# Side-chain edits to a minibinder against an ABM domain-containing protein

## The starting design

The starting design is a 76-residue minibinder whose two helices lie against a largely helical surface of an ABM domain-containing protein from an Acidobacteriota bacterium.

Target: MTAVIALVWMFDVRPDMTHDFERFYGADGDWTALSRRSRSFLGSSFLKDIASSSRYLLVEYWGEMVVYEKHVASFEKAIEALQRERDRFVLRMDAVGVFNALDTPDRKGPTWSRRGG

Starting binder: MSSAERALEEILSSFLIQLLVAAEEFENELDEAAESGDPGGGVRAATADFRRSVRRALRRFRRRVRRLRRRVRREQ

Co-folded model of the target and the binder:
């Protein structure tokens, strides 16, 4: 079984549009809703820089790169529309790269679940 | 642009994007059905998926509009 891949982006966002940006990539956002249509989408980490309230990191986890590429091709027009919407909020976007998500010894399971409230 | 106008514009844009996603997925599923061993079954499944997606999008849209209407009334 191939390792999970992680797609990583960094954003600098217009300071007056951070709430809209956070909603767009958040749990109930339109971008996330599209990613969820693929069974290969495994979730995301959406991170806000503690030192800069307008800088963010998005990590999306996918089971296979090939399936991600097919997903993007299958929703070409929808993704174009989503990208145009995103561009209203974003000053700069850097595609950091594509990574293998390696297993790590970390805190998992119940502790993270209890902090979900 | 006012806060209410901006919120409404976002609600409308989100709804239209969700319909576009549903439509594009429907087209993809029809292409897959045409290449399958059971095209009629594939078309029925694609139709059911499309109807489900549109209902979900409409329900979310109506909920968000209802919340916006309540917010506007409170500020009156």
């Amino acid at each position: 079984m191939t390792a999970v891949i992680a797609l990583v982006w960094m954003f600098d966002v217009r300071p007056d549009m951070t709430h809209d940006f956070e909603r767009f990539y958040g749990a109930d956002g339109d971008w996330t809703a599209l990613s969820r249509r693929s069974r290969s989408f495994l979730g995301s980490s959406f991170l806000k820089d503690i030192a800069s309230s307008s800088r963010y990191l998005l990590v999306e986890y996918w089971g296979e790169m090939v399936v991600y590429e097919k997903h993007v091709a299958s929703f070409e027009k929808a993704i174009e529309a989503l990208q145009r919407e995103r561009d209203r909020f974003v000053l700069r976007m850097d595609a950091v790269g594509v990574f293998n998500a390696l297993d790590t010894p970390d805190r998992k399971g119940p502790t993270w679940s209890r902090r979900g409230g | 642009m006012s806060s209410a106008e901006r919120a409404l514009e976002e609600i409308l844009s989100s709804f239209l994007i969700q319909l576009l996603v549903a439509a594009e997925e429907f087209e993809n599923e029809l292409d897959e059905a045409a290449e399958s061993g059971d095209p009629g079954g594939g078309v029925r499944a694609a139709t059911a998926d499309f109807r489900r997606s549109v209902r979900r999008a409409l329900r979310r849209f109506r909920r968000r509009v209802r919340r916006l209407r309540r917010r506007v009334r409170r500020e009156q």

Helix 1 supplies most of the interface. At its centre, binder I17, L20 and V21 rest on a patch that includes target L34, A78, A81 and L82. Binder S13 hydrogen-bonds to target E85, and binder S14 and Q18 to target D30. On either flank, binder E10 meets target R23 and binder E24 meets target F75 to A78. Helix 2 adds polar contacts through S53 and R60.

All structures and effects here are computed rather than measured, each outcome coming from a comparison of predicted interfaces. Every variant is judged against the baseline, the best design up to that point.

## I17->T

Predicted affinity decreases with I17->T in helix 1. Isoleucine lies against target A81 and L82, whereas threonine reaches only L82. Binder E10 also loses its packing against target R23, and binder E24 one backbone hydrogen bond. The smaller, polar side chain probably covers this nonpolar patch less well.

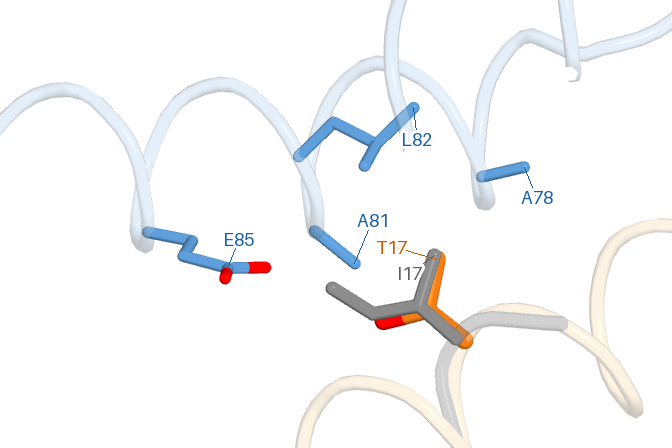
I17->T near target A78, A81, L82 and E85, with the old side chain gray, the new one orange and target residues blue. The close-ups each come from a single predicted structure, whose polar contacts are dashed; the text counts only contacts that most of the models share.

## L20->F

One turn along the helix, L20->F is expected to hurt. Leucine touches target A78, while phenylalanine spreads over K77, A78 and A81. The wider contact does not explain the loss, though a rigid ring may fit less comfortably against the target helix.

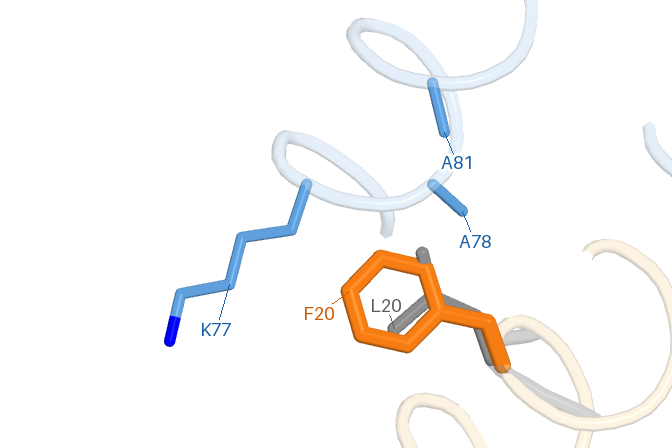
L20->F beside target K77, A78 and A81.

## V21->Y

With V21->Y, predicted affinity decreases sharply. Valine nestles among target L34, R37, F75 and A78, but the tyrosine variant cannot be placed on the target reliably. A plausible reading is that the site lacks room for a large ring.

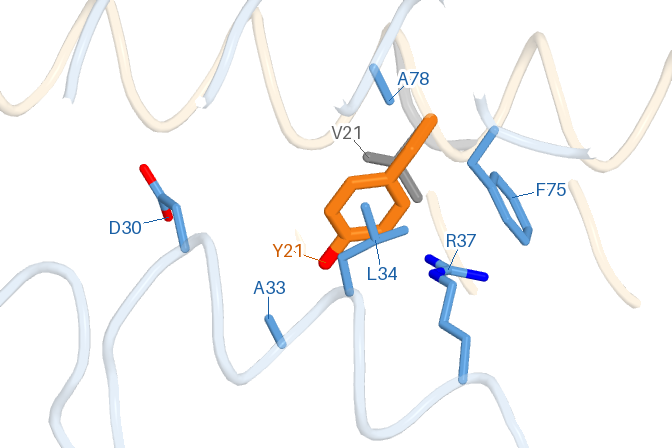
V21->Y among target L34, R37, F75 and A78.

## E24->Q

E24->Q leaves predicted affinity about the same. Glutamine retains the packing against target F75 and K77 and the hydrogen bonds to the K77 and A78 backbone, losing only the one to E76. The negative charge thus appears dispensable, although the baseline keeps E24.

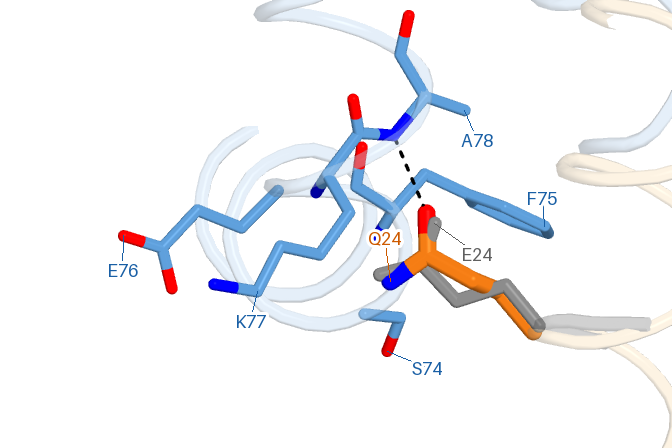
E24->Q alongside target S74 to A78.

## R60->V

In helix 2, R60->V makes little difference to predicted affinity. Arginine forms a salt bridge with target D30 and a hydrogen bond to the D28 backbone, and valine keeps neither. These interactions may only just repay the cost of displacing water from the polar groups.

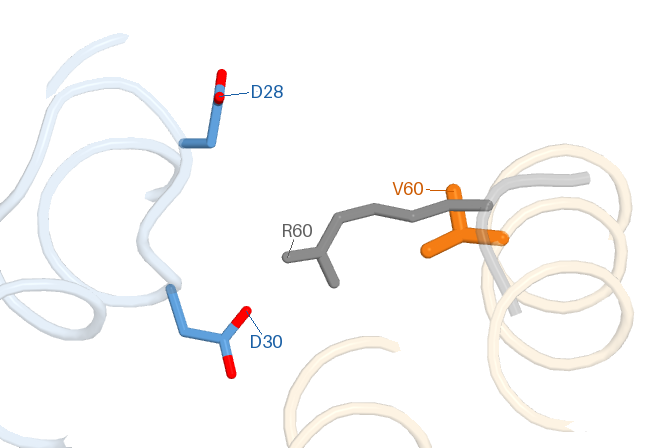
R60->V near target D28 and D30.

## E10->I

Predicted affinity increases with E10->I, early in helix 1. Glutamate pairs with target R23 but also sits near the like charge of D20. Isoleucine gives up the salt bridge and rests against target D20 and F89, while binder R6 gains contact with target M17. Relief of repulsion and new nonpolar packing probably both contribute. This variant becomes the baseline.

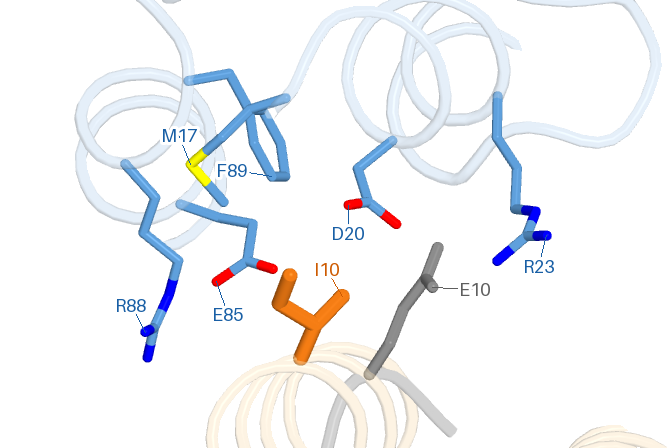
E10->I among target M17, D20, R23 and F89.

## E24->Y

E24->Y is expected to hurt badly. Tyrosine lies against target F75, K77 and A78 but lacks glutamate's hydrogen bonds to the K77 and A78 backbone, and binder L20 loses contact with target K77. Since glutamine keeps those bonds and is tolerated, they seem to matter more than charge, though the ring's bulk may add to the cost.

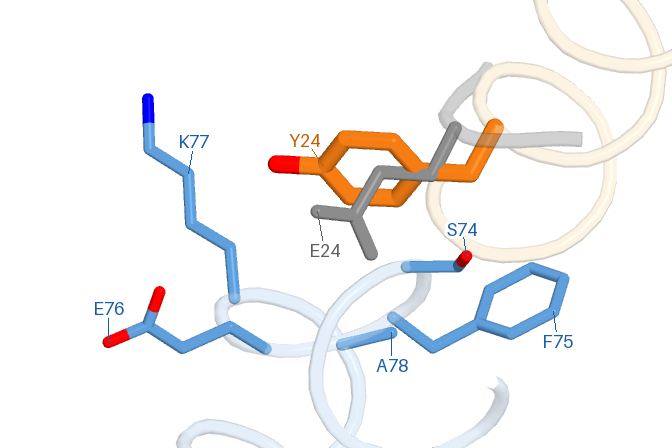
E24->Y alongside target S74 to A78.

## R6->K

Predicted affinity holds steady with R6->K, near the start of helix 1. Lysine loses arginine's salt bridge to target D16 and its contact with M17, and binder I10 parts from target F89. These peripheral contacts appear to contribute little, and R6 stays.

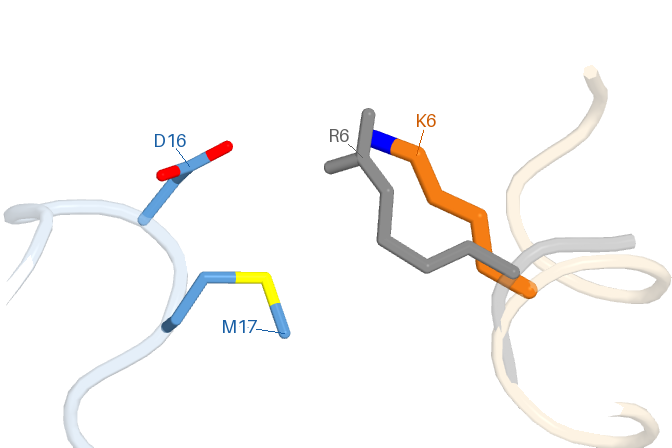
R6->K near target D16 and M17.

## V21->E

A large decrease in predicted affinity follows V21->E. In the baseline, valine sits against target L34 and R37, while the glutamate variant has no dependable binding arrangement. Burying a charge beside L34 probably costs more than any pairing with R37 could return.

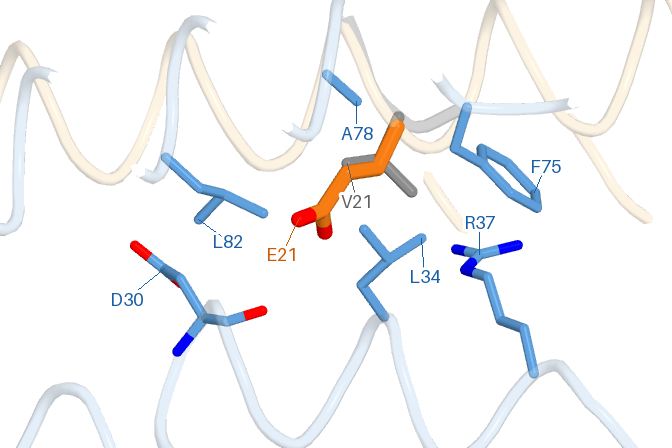
V21->E, overlaid on the baseline's pose, among target D30, L34, R37, F75, A78 and L82.

## N28->T

N28->T, late in helix 1, is expected neither to help nor to hurt. Asparagine hydrogen-bonds to the backbone of target S74, which threonine merely grazes. This bond at the rim seems to carry little weight, and the edit is not kept.

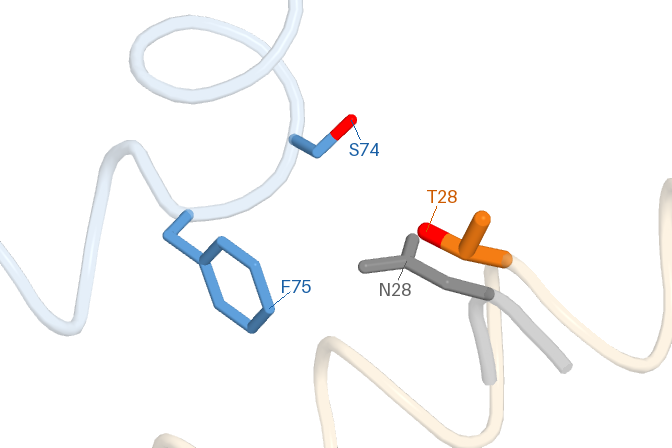
N28->T beside target S74 and F75.

## S53->D

In helix 2, S53->D is expected to help. Serine makes only glancing contact with target R37 in the baseline, whereas aspartate forms a salt bridge with it. A short acidic side chain probably suits the position by meeting the arginine's charge with little added bulk. D53 joins I10 in the baseline.

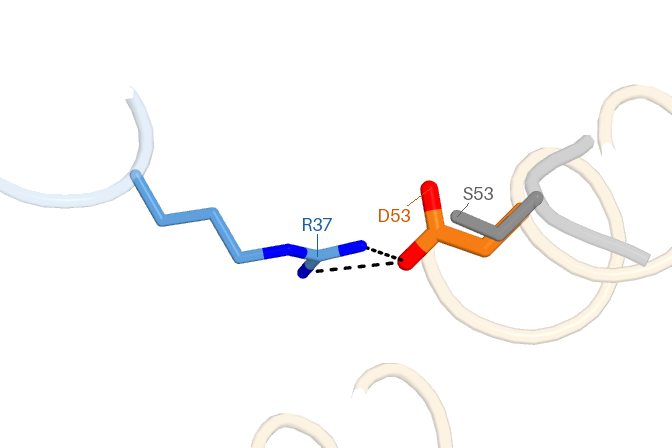
S53->D beside target R37.

## R67->E

The charge reversal R67->E has no appreciable effect on predicted affinity. Neither side chain makes lasting contact with the target from this part of helix 2. Binder R60 comes near the like charge of target R23 at no evident net cost, and the baseline retains R67.

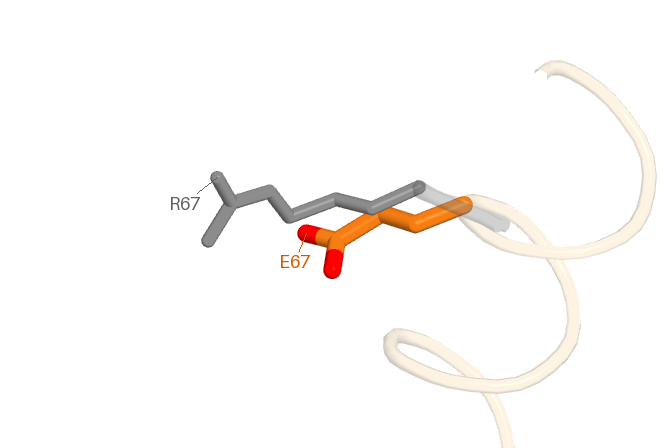
R67->E, with no target residue close enough to be drawn.

## I10->F

I10->F decreases predicted affinity. The ring settles against target R23, abandoning isoleucine's contacts with D20 and F89. Binder R6 and I17 also lose their packing against target M17 and E85, respectively. Hydrophobicity alone seems insufficient here, and shape probably matters too.

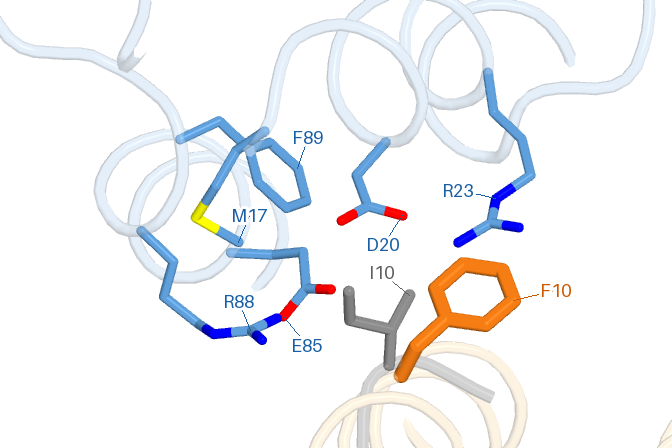
I10->F among target M17, D20, R23, E85 and F89.

## L20->Y

Predicted affinity decreases steeply with L20->Y. Leucine in the baseline lies over target K77 and A78, while tyrosine touches only A81, and binder R60 approaches the like charge of target R23. Together with the phenylalanine variant, this suggests that aromatic rings fit poorly here, with the hydroxyl perhaps an added burden.

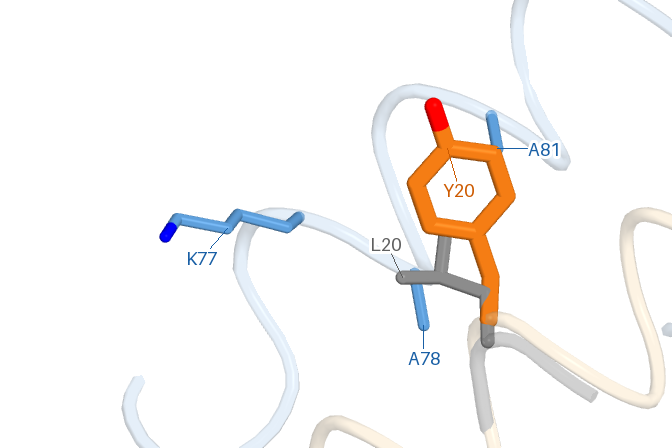
L20->Y beside target K77, A78 and A81.

## I10->K

I10->K is expected to hurt considerably. Lysine forms a salt bridge with target D20 but loses isoleucine's contact with F89, and binder R6 and I17 again lose their packing against target M17 and E85. Both charged residues tried here make a salt bridge, yet both fare worse than isoleucine. With target D20 and R23 close together, either charge may meet repulsion as well as attraction.

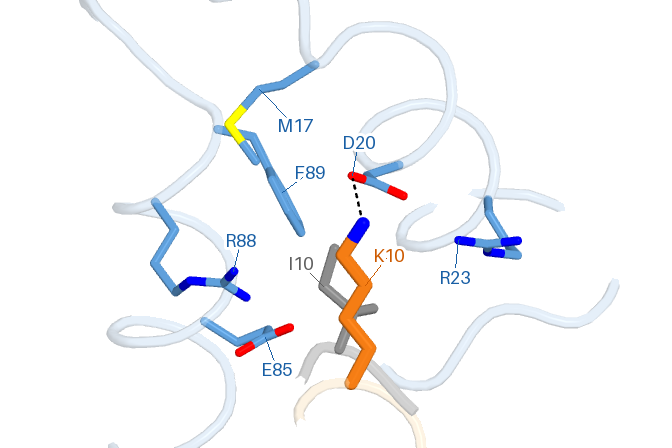
I10->K among target M17, D20, R23, E85 and F89.

## I17->W

With I17->W, predicted affinity decreases greatly. Isoleucine fits against target A81, L82 and E85, whereas the tryptophan variant's position on the target is uncertain. The indole is probably too large for the space between the helices, just as threonine seems too small or too polar.

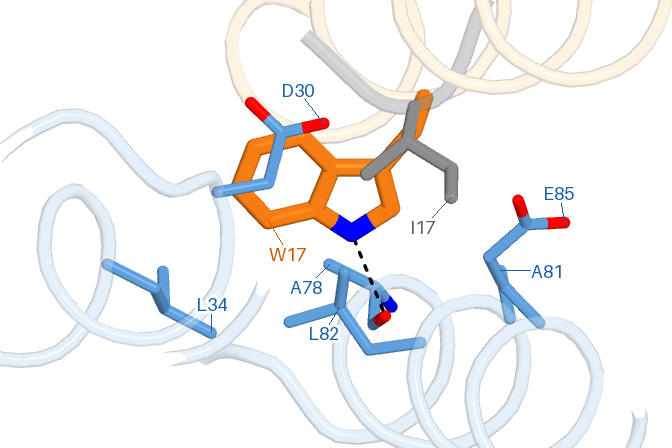
I17->W among target L34, A78, A81, L82 and E85.

## E9->K

E9->K in helix 1 leaves predicted affinity essentially unchanged. Glutamate's salt bridge with target R88 disappears, lysine finds no stable partner, and binder R6 loses contact with target M17. This ion pair at the edge also appears expendable, and the edit is not carried forward.

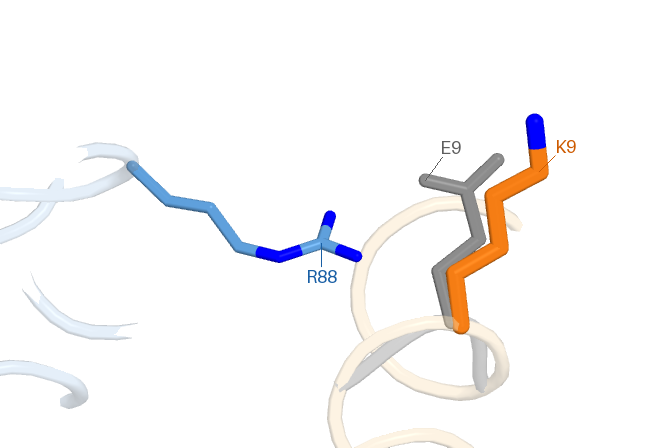
E9->K near target R88.

## V21->F

V21->F brings a large decrease in predicted affinity. Phenylalanine keeps valine's contact with target L34 and exchanges R37 for A78 and L82, while binder E25 gains a salt bridge with target R37. These contacts do not account for the loss, but crowding by a ring would also fit the tyrosine result.

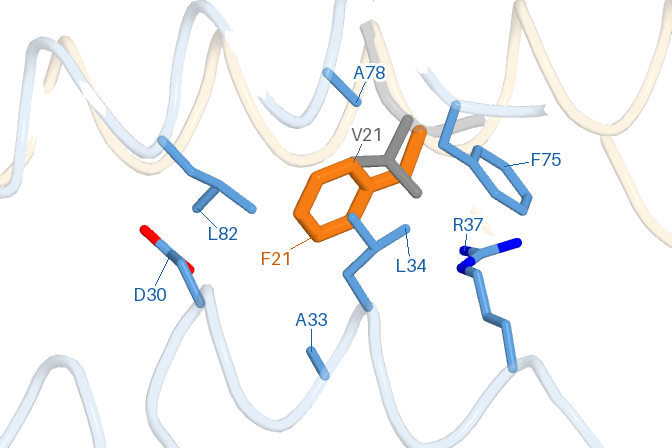
V21->F among target L34, R37, F75, A78 and L82.

## The final design and what the target wants

The best design carries E10->I and S53->D. Its modelled interface is confident, and its predicted affinity is far higher than that of the starting design.

Final binder: MSSAERALEIILSSFLIQLLVAAEEFENELDEAAESGDPGGGVRAATADFRRDVRRALRRFRRRVRRLRRRVRREQ

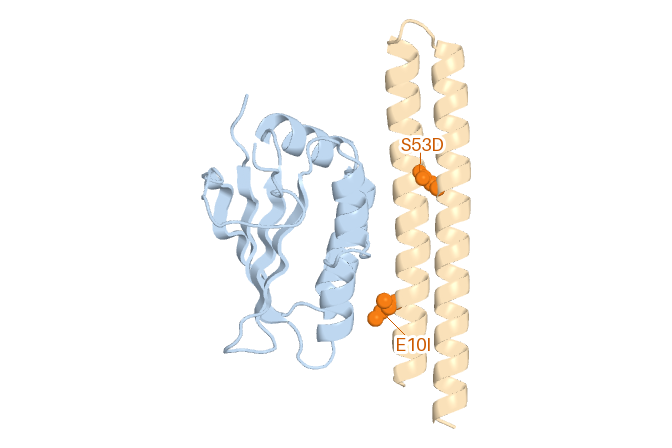
The whole final complex, with the target pale blue, the binder pale orange and the side chains changed by E10->I and S53->D as orange spheres.

The predictions favor an aliphatic face on binder helix 1, made of I10, I17, L20 and V21. Position 10 prefers isoleucine, against target D20 and F89, to a charge or a ring. Position 17 suits a medium nonpolar side chain over target A81 and L82, and position 20 suits leucine over target K77 and A78. Position 21, beside target L34 and R37, appears to need a small nonpolar residue, since every replacement tried for valine is expected to hurt greatly.

Around this core, the predictions favor glutamate or glutamine at binder position 24, hydrogen-bonded to the target backbone at K77 and A78, and aspartate at position 53, paired with target R37. Binder positions 6, 9, 28, 60 and 67 each tolerate the one edit tried, even where it removes a salt bridge. Binder S13, S14 and Q18 keep their hydrogen bonds, but their importance is untested. The edits to avoid are aromatic rings at positions 10, 17, 20, 21 and 24, charges at 10 and 21, and a small polar side chain at 17.